# Nanobody replacements against a mycobacterial NTF2 family protein

The site on this Mycobacterium nuclear transport factor 2 family protein mixes aliphatic and aromatic side chains with acidic and polar groups. A binder had to cover the hydrophobic surface without burying polar atoms unpartnered. All structures and binding outcomes were computed with a model, not measured.

Target: MSELLTDDMEFDLSDGNPDVPSIIGRDNVLDAVQTSVAGAKTVHQVHTPEFDLHGDEASVIWAVQERVVWDNGTSLTAFGHYHDRWVHVAGQWKISALRLTHLVMDFG

Starting nanobody: QVQLQESGGGLVQPGGSLRLSCAASGDISNAYILGWYRQSPGKQRELVATITGGRTTPHVYSVKGRFTISRENAKNAWYLQMNSLKPEDTGVYYCHAASIYLSSSWGQGTQVTVSS

This is the structural model for those sequences.
Amino acid sequence: MSELLTDDMEFDLSDGNPDVPSIIGRDNVLDAVQTSVAGAKTVHQVHTPEFDLHGDEASVIWAVQERVVWDNGTSLTAFGHYHDRWVHVAGQWKISALRLTHLVMDFG
Amino acid sequence: QVQLQESGGGLVQPGGSLRLSCAASGDISNAYILGWYRQSPGKQRELVATITGGRTTPHVYSVKGRFTISRENAKNAWYLQMNSLKPEDTGVYYCHAASIYLSSSWGQGTQVTVSS
Repeated sequence: MSELLTDDMEFDLSDGNPDVPSIIGRDNVLDAVQTSVAGAKTVHQVHTPEFDLHGDEASVIWAVQERVVWDNGTSLTAFGHYHDRWVHVAGQWKISALRLTHLVMDFG
Repeated sequence: QVQLQESGGGLVQPGGSLRLSCAASGDISNAYILGWYRQSPGKQRELVATITGGRTTPHVYSVKGRFTISRENAKNAWYLQMNSLKPEDTGVYYCHAASIYLSSSWGQGTQVTVSS
């Protein structure tokens, strides 16, 4: 997973948290995700990417369905999109930015 | 939903220190970001410092080296240690917590006044 991310990757969560700055840096992003789902069972399904390729950069939009069930019995089912920016660096494509947006969030 | 309450504000002389505490009503171990914001008179609320994962970040240049944010998950709390206080640090300080999936939570605010 970490080999697919740039060192200075940006994770934009402002759709759900408008007052919070983006998370900058691969290690920070991985730590934030792990923290948020610690102790949880998760399923993430991504579908039907739409690509817009321009030279050494690409924008990709994935439809996503998420299910998260935490140890305390609370849960989330959510539908939305991952908005990726990819860059071609040294013969490899890597994710340089990710924005998560949600259309529906159902908490149980 | 987690409820947050600040404490530790007050009146202090320039050069003094304060320690702000934020107490949460529930488990904060899954919060990916914990923070302190402040609102000075006549200004918009600004982000002062955050903990993201296990890393801390000062967000206001003038507080770098003077303010330290820390967390204590066992007590569902985090702190802002403010040293070498200046009159420009005067304002209402708010604590904040968010996870990737949940709406953010805000405290009610605690007044910090730096004055001779």

Numbering is sequential along each chain, not an antibody scheme. Replacements were made in the nanobody, and each variant was compared with the template, the best design so far.

1. The Y101W variant was predicted to bind about equally and was not kept. The CDR3 tyrosine had packed against target V37, V68, W70, L76 and M105 and hydrogen-bonded to E66. Tryptophan retained V37, L76 and the E66 bond, suggesting that either polar aromatic could serve.

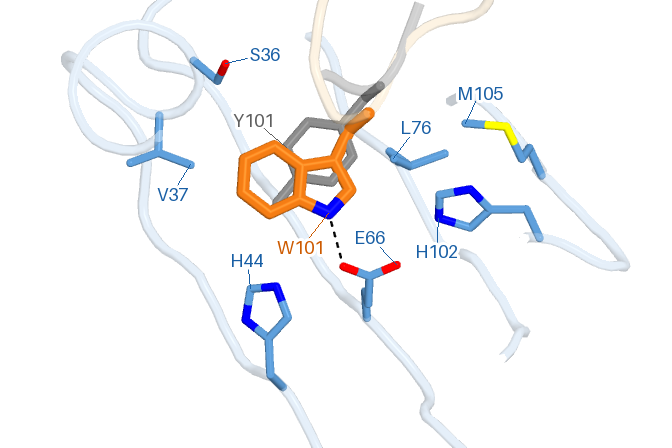
Y101W near target V37, E66 and L76, with the old side chain gray, the new one orange and target residues blue. Dashes in these pictures mark polar contacts in a single prediction; the description keeps to bonds found in a majority of the models.

2. With R55Y/I100P, predicted binding declined. In CDR2, R55 had formed a salt bridge with target D31, while I100 in CDR3 had packed against target L13, V33 and S36. The variant could not be placed reliably, so lost charge could not be separated from proline's backbone constraint.

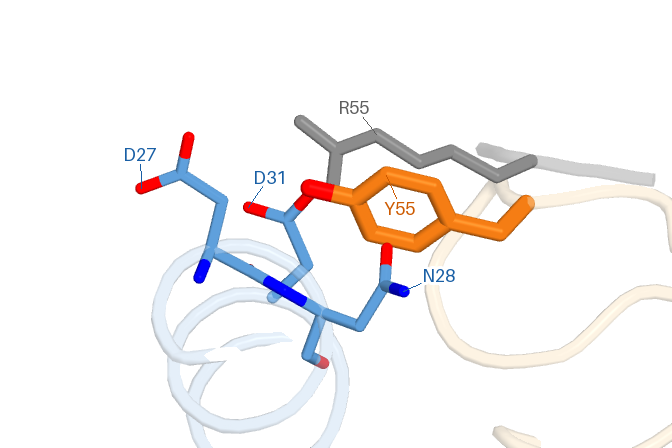
R55Y, overlaid on the template's pose, near target D27, N28 and D31.

3. S99N/L102F paralleled the template in predicted binding and was set aside. Both CDR3 positions kept their roles: 99 bonded to target N17 through its backbone, which needs no particular side chain, and phenylalanine covered target F107 as leucine had.

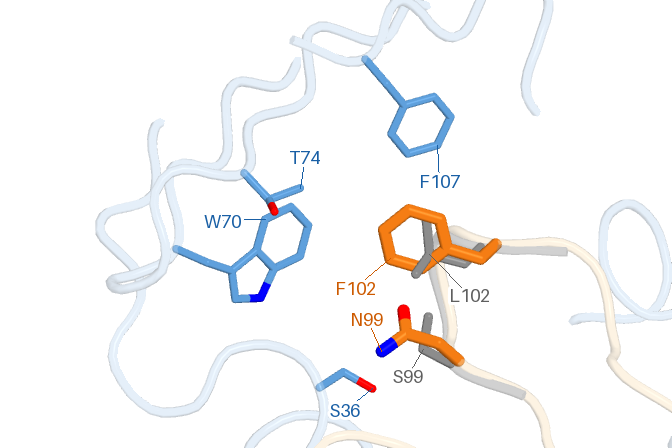
L102F and S99N with target W70, T74 and F107.

4. Predicted engagement faded with G54A/R55G/A98R/L102Q. The variant gave up the side chains that had paired with target D31 and covered F107, and put a long cation at 98, near target N17. No dependable pose emerged, and no single replacement could be blamed.

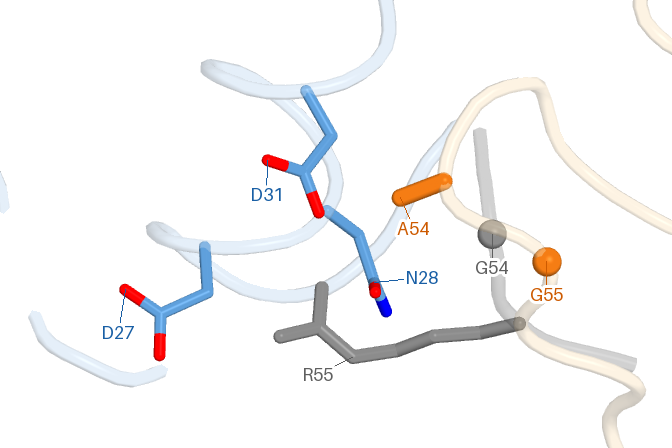
R55G and G54A, overlaid on the template's pose, near target D27, N28 and D31.

5. After S29R, predicted binding improved, and the variant became the template. The CDR1 serine had only grazed target T35, whereas arginine reached a salt bridge with target D71. Neighbouring binder N30 gained hydrogen bonds to target W70 and the backbone of S36 and A38, so the ion pair may have helped seat the loop.

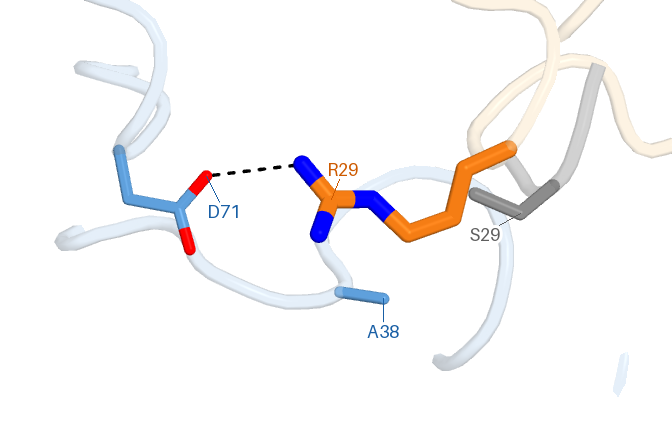
S29R with target A38 and D71.

6. Y32I/G54A/A98G/S99M was seemingly a stronger binder in the model, and all four replacements were carried forward. In CDR1, Y32 had lain against target I23 and A32; isoleucine packed against L13, A32, T35 and S36, perhaps fitting the helix more closely. Position 54 gained backbone bonds to target D31 and T35, and 99 bonded through its backbone to N17, while 98 remained marginal. Individual contributions were unresolved.

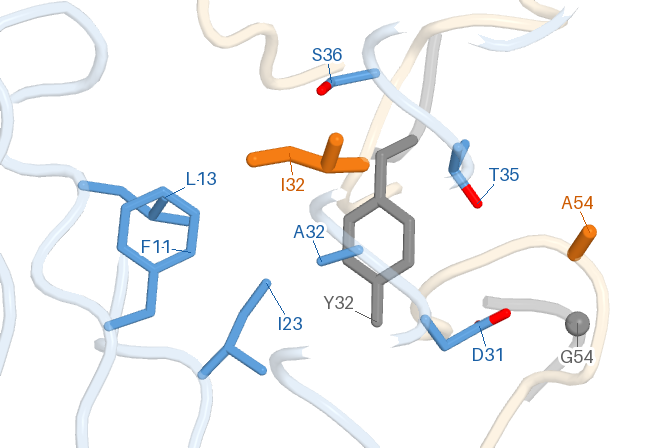
Y32I and G54A with target L13, I23, D31, A32, T35 and S36.

7. The S103P variant was expected to bind about equally and was not adopted. Serine had brushed target G16 and proline brushed N17, so this CDR3 position apparently had little contact to lose.

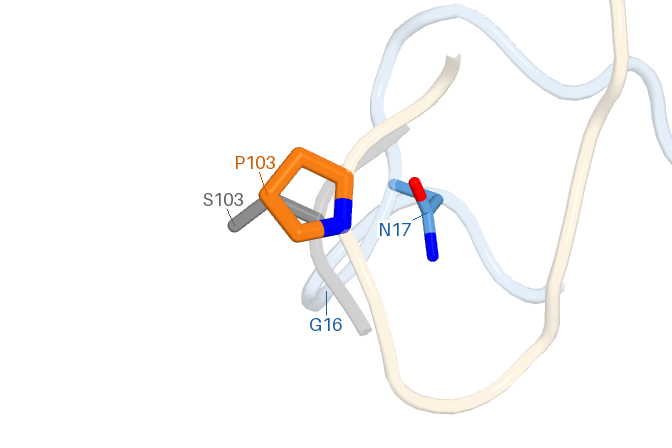
S103P beside target G16 and N17.

8. R29P/A54G/G98H/Y101G brought a steep decline in predicted binding, with no reliable pose. It removed both the arginine paired with target D71 and the tyrosine that had packed against target V68, W70, L76 and H102 and bonded to H44 and E66. Either loss could have been costly, though neither was isolated.

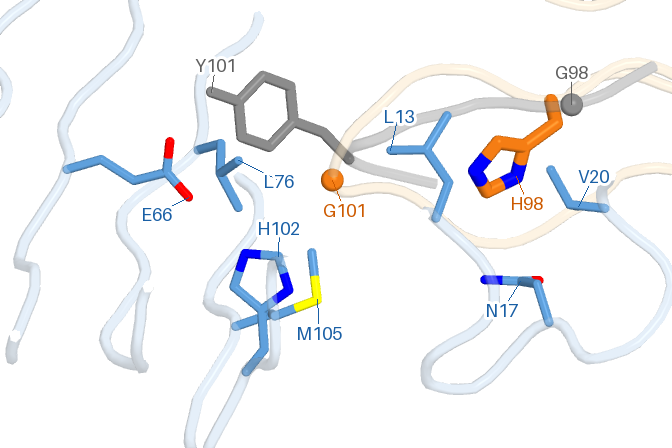
Y101G and G98H with target N17, V20, E66, L76 and H102.

9. I100V matched the template in predicted binding, and isoleucine stayed. Valine, one carbon shorter, kept the packing against target S36 but lost F11, while binder N30 regained its bond to target W70. A slightly smaller branched side chain seemed tolerable.

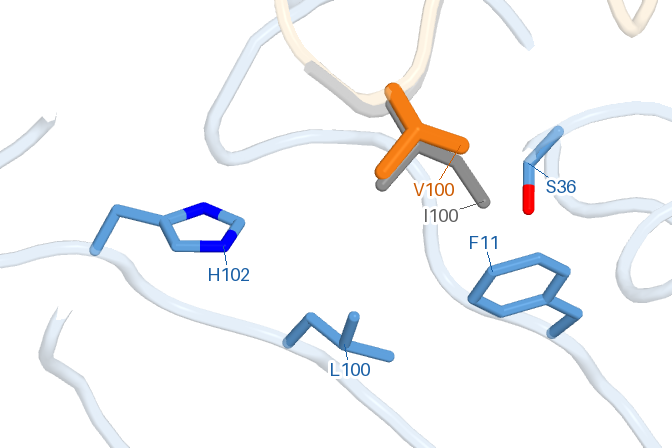
I100V with target F11, S36, L100 and H102.

10. Predicted engagement faded sharply with T50E, which could not be docked with confidence. The CDR2 threonine had only skimmed target P21. Glutamate probably forced a longer, charged group against a nonpolar ring that could not compensate for lost water.

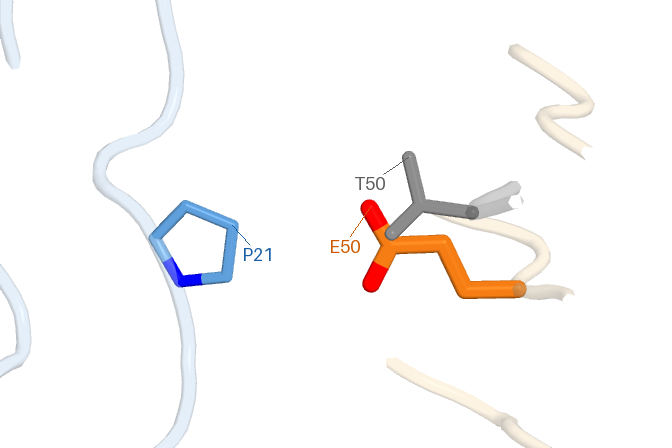
T50E beside target P21.

11. After A31H/I32P/G53A, predicted binding deteriorated. Proline kept target A32 and T35 but lost L13 and S36; position 31 stayed peripheral, and 53 gained a backbone bond to target D31. Binder R29 lost its salt bridge and N30 its bonds to target T35 and S36, suggesting that CDR1 had shifted, possibly because of the proline.

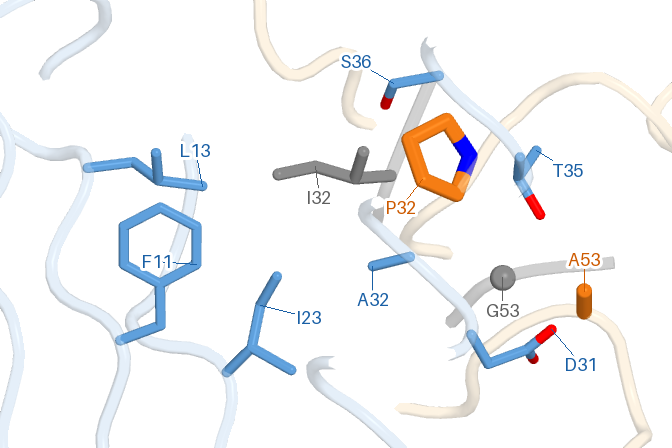
I32P and G53A with target L13, D31, A32, T35 and S36.

12. The N30D variant appeared a much weaker binder in the model. Asparagine had hydrogen-bonded to the backbone of target T35, S36 and A38; aspartate made only glancing contact with S36. The two are similar in shape, but a carboxylate cannot donate hydrogen bonds and would likely be repelled by backbone carbonyls.

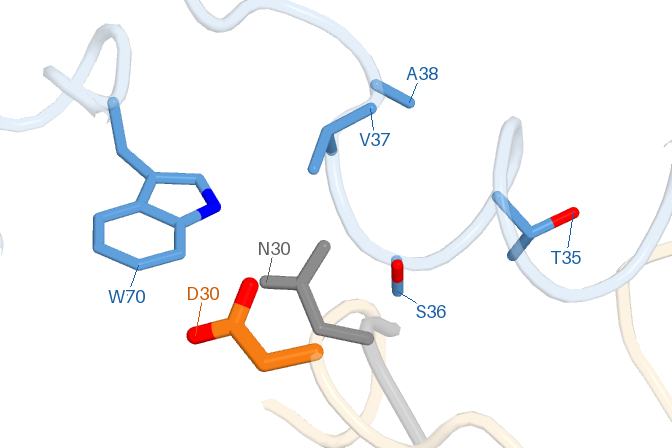
N30D with target T35, S36, A38 and W70.

13. G53E/Y101P/S104A was predicted to bind far worse and gave no trustworthy pose. Proline could not supply the tyrosine's bonds to target H44 and E66, and glutamate put negative charge near target D31. Either was a plausible cause; S104 had only brushed target G16 and N17.

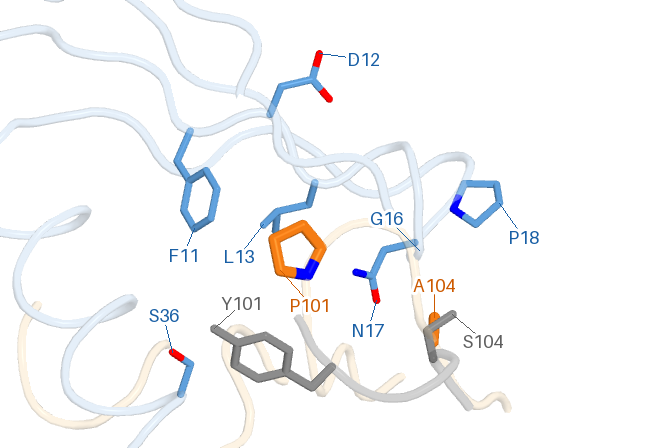
Y101P and S104A, overlaid on the template's pose, near target L13, G16, N17 and S36.

14. With I33L/S103P, predicted binding improved, and both replacements entered the template. In CDR1, isoleucine had packed against target V20, whereas leucine reached P21 and I23. Binder T52 and G53 also gained bonds to target D31. Since S103P alone had been neutral in variant 7, leucine's different branching was the likelier source of the gain.

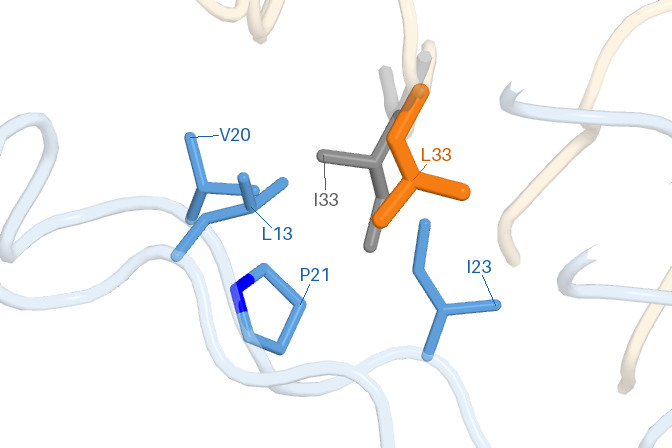
I33L with target L13, V20, P21 and I23.

15. N30V/I100A/S104N fell far below the template in predicted binding, leaving its pose uncertain. Valine lacked the amide that had bonded to the target backbone, and alanine shortened the side chain that had covered target L13; position 104 had made only light contact. The result was consistent with variant 12, without isolating N30.

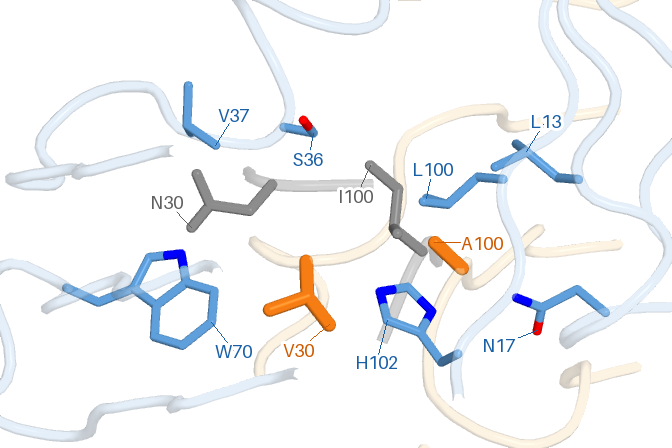
N30V and I100A, overlaid on the template's pose, near target L13, N17, S36 and W70.

16. Predicted engagement intensified greatly with G53S/P58N/G98A, which became the template. Glycine 53 had bonded to target D31 and T35 through its backbone; serine offered them a hydroxyl and also packed against T35. Position 58 made no steady contact before or after, and the restored A98 only grazed target L13, N17 and V20. Serine was the most visible explanation, but effects on loop shape could not be excluded.

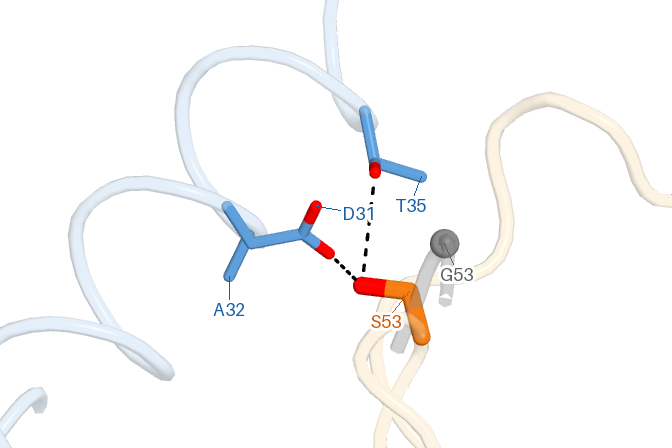
G53S with target D31, A32 and T35.

17. After R29H/P103F, predicted binding deteriorated markedly. Histidine, shorter and mostly neutral, lost the salt bridge to target D71, and binder N30 lost its bonds to the backbone of target T35 and A38. Phenylalanine gained packing against target M105, where proline had only skimmed F107. The loosened CDR1 probably mattered more, mirroring variant 5.

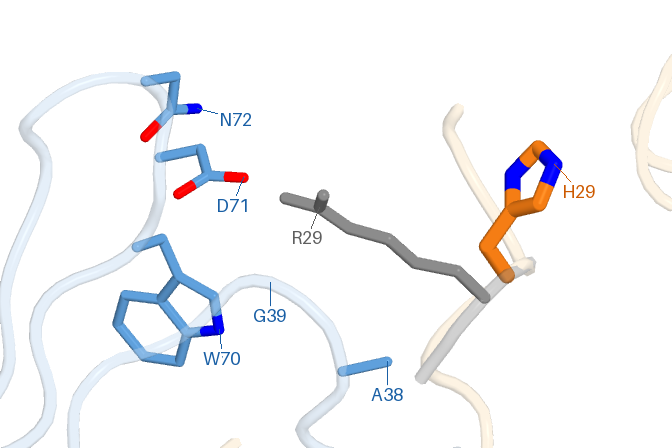
R29H with target A38, W70 and D71.

Variant 16 was the best overall, predicted to bind far better than the start, with a confidently modelled interface. It carried S29R/Y32I/I33L/G53S/G54A/P58N/S99M/S103P.

Final nanobody: QVQLQESGGGLVQPGGSLRLSCAASGDIRNAILLGWYRQSPGKQRELVATITSARTTNHVYSVKGRFTISRENAKNAWYLQMNSLKPEDTGVYYCHAAMIYLPSSWGQGTQVTVSS

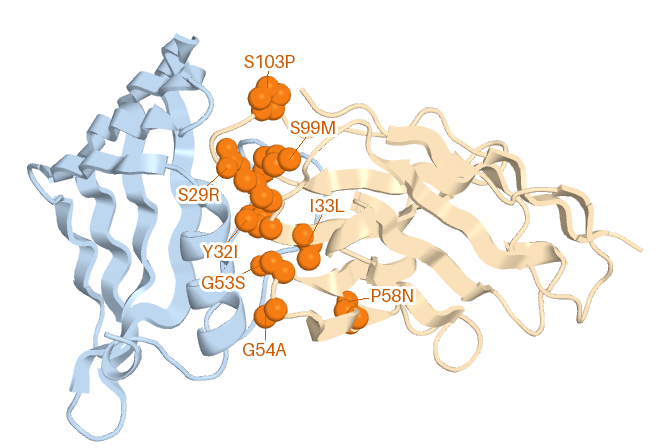
The final complex, with the target pale blue, the binder pale orange and side chains differing from the start as orange spheres.

The predictions favored a CDR1 with a long cation at 29 for target D71 and a hydrogen-bond-donating amide at 30 for the target backbone at T35, S36 and A38. They favored aliphatic side chains at binder 32 and 33 over target L13, P21, I23 and A32, and a small hydroxyl at binder 53 for target D31 and T35, although these arrived in combinations. In CDR3, a branched hydrophobe suited 100, and an aromatic able to bond to target E66 suited 101. Positions 99, 102 and 103 accepted some variation.

The clearest things to avoid were acidic side chains at binder 30 and 50. Combinations that removed R29 or the aromatic at 101, or put proline at 32 or 100, were also predicted to bind worse.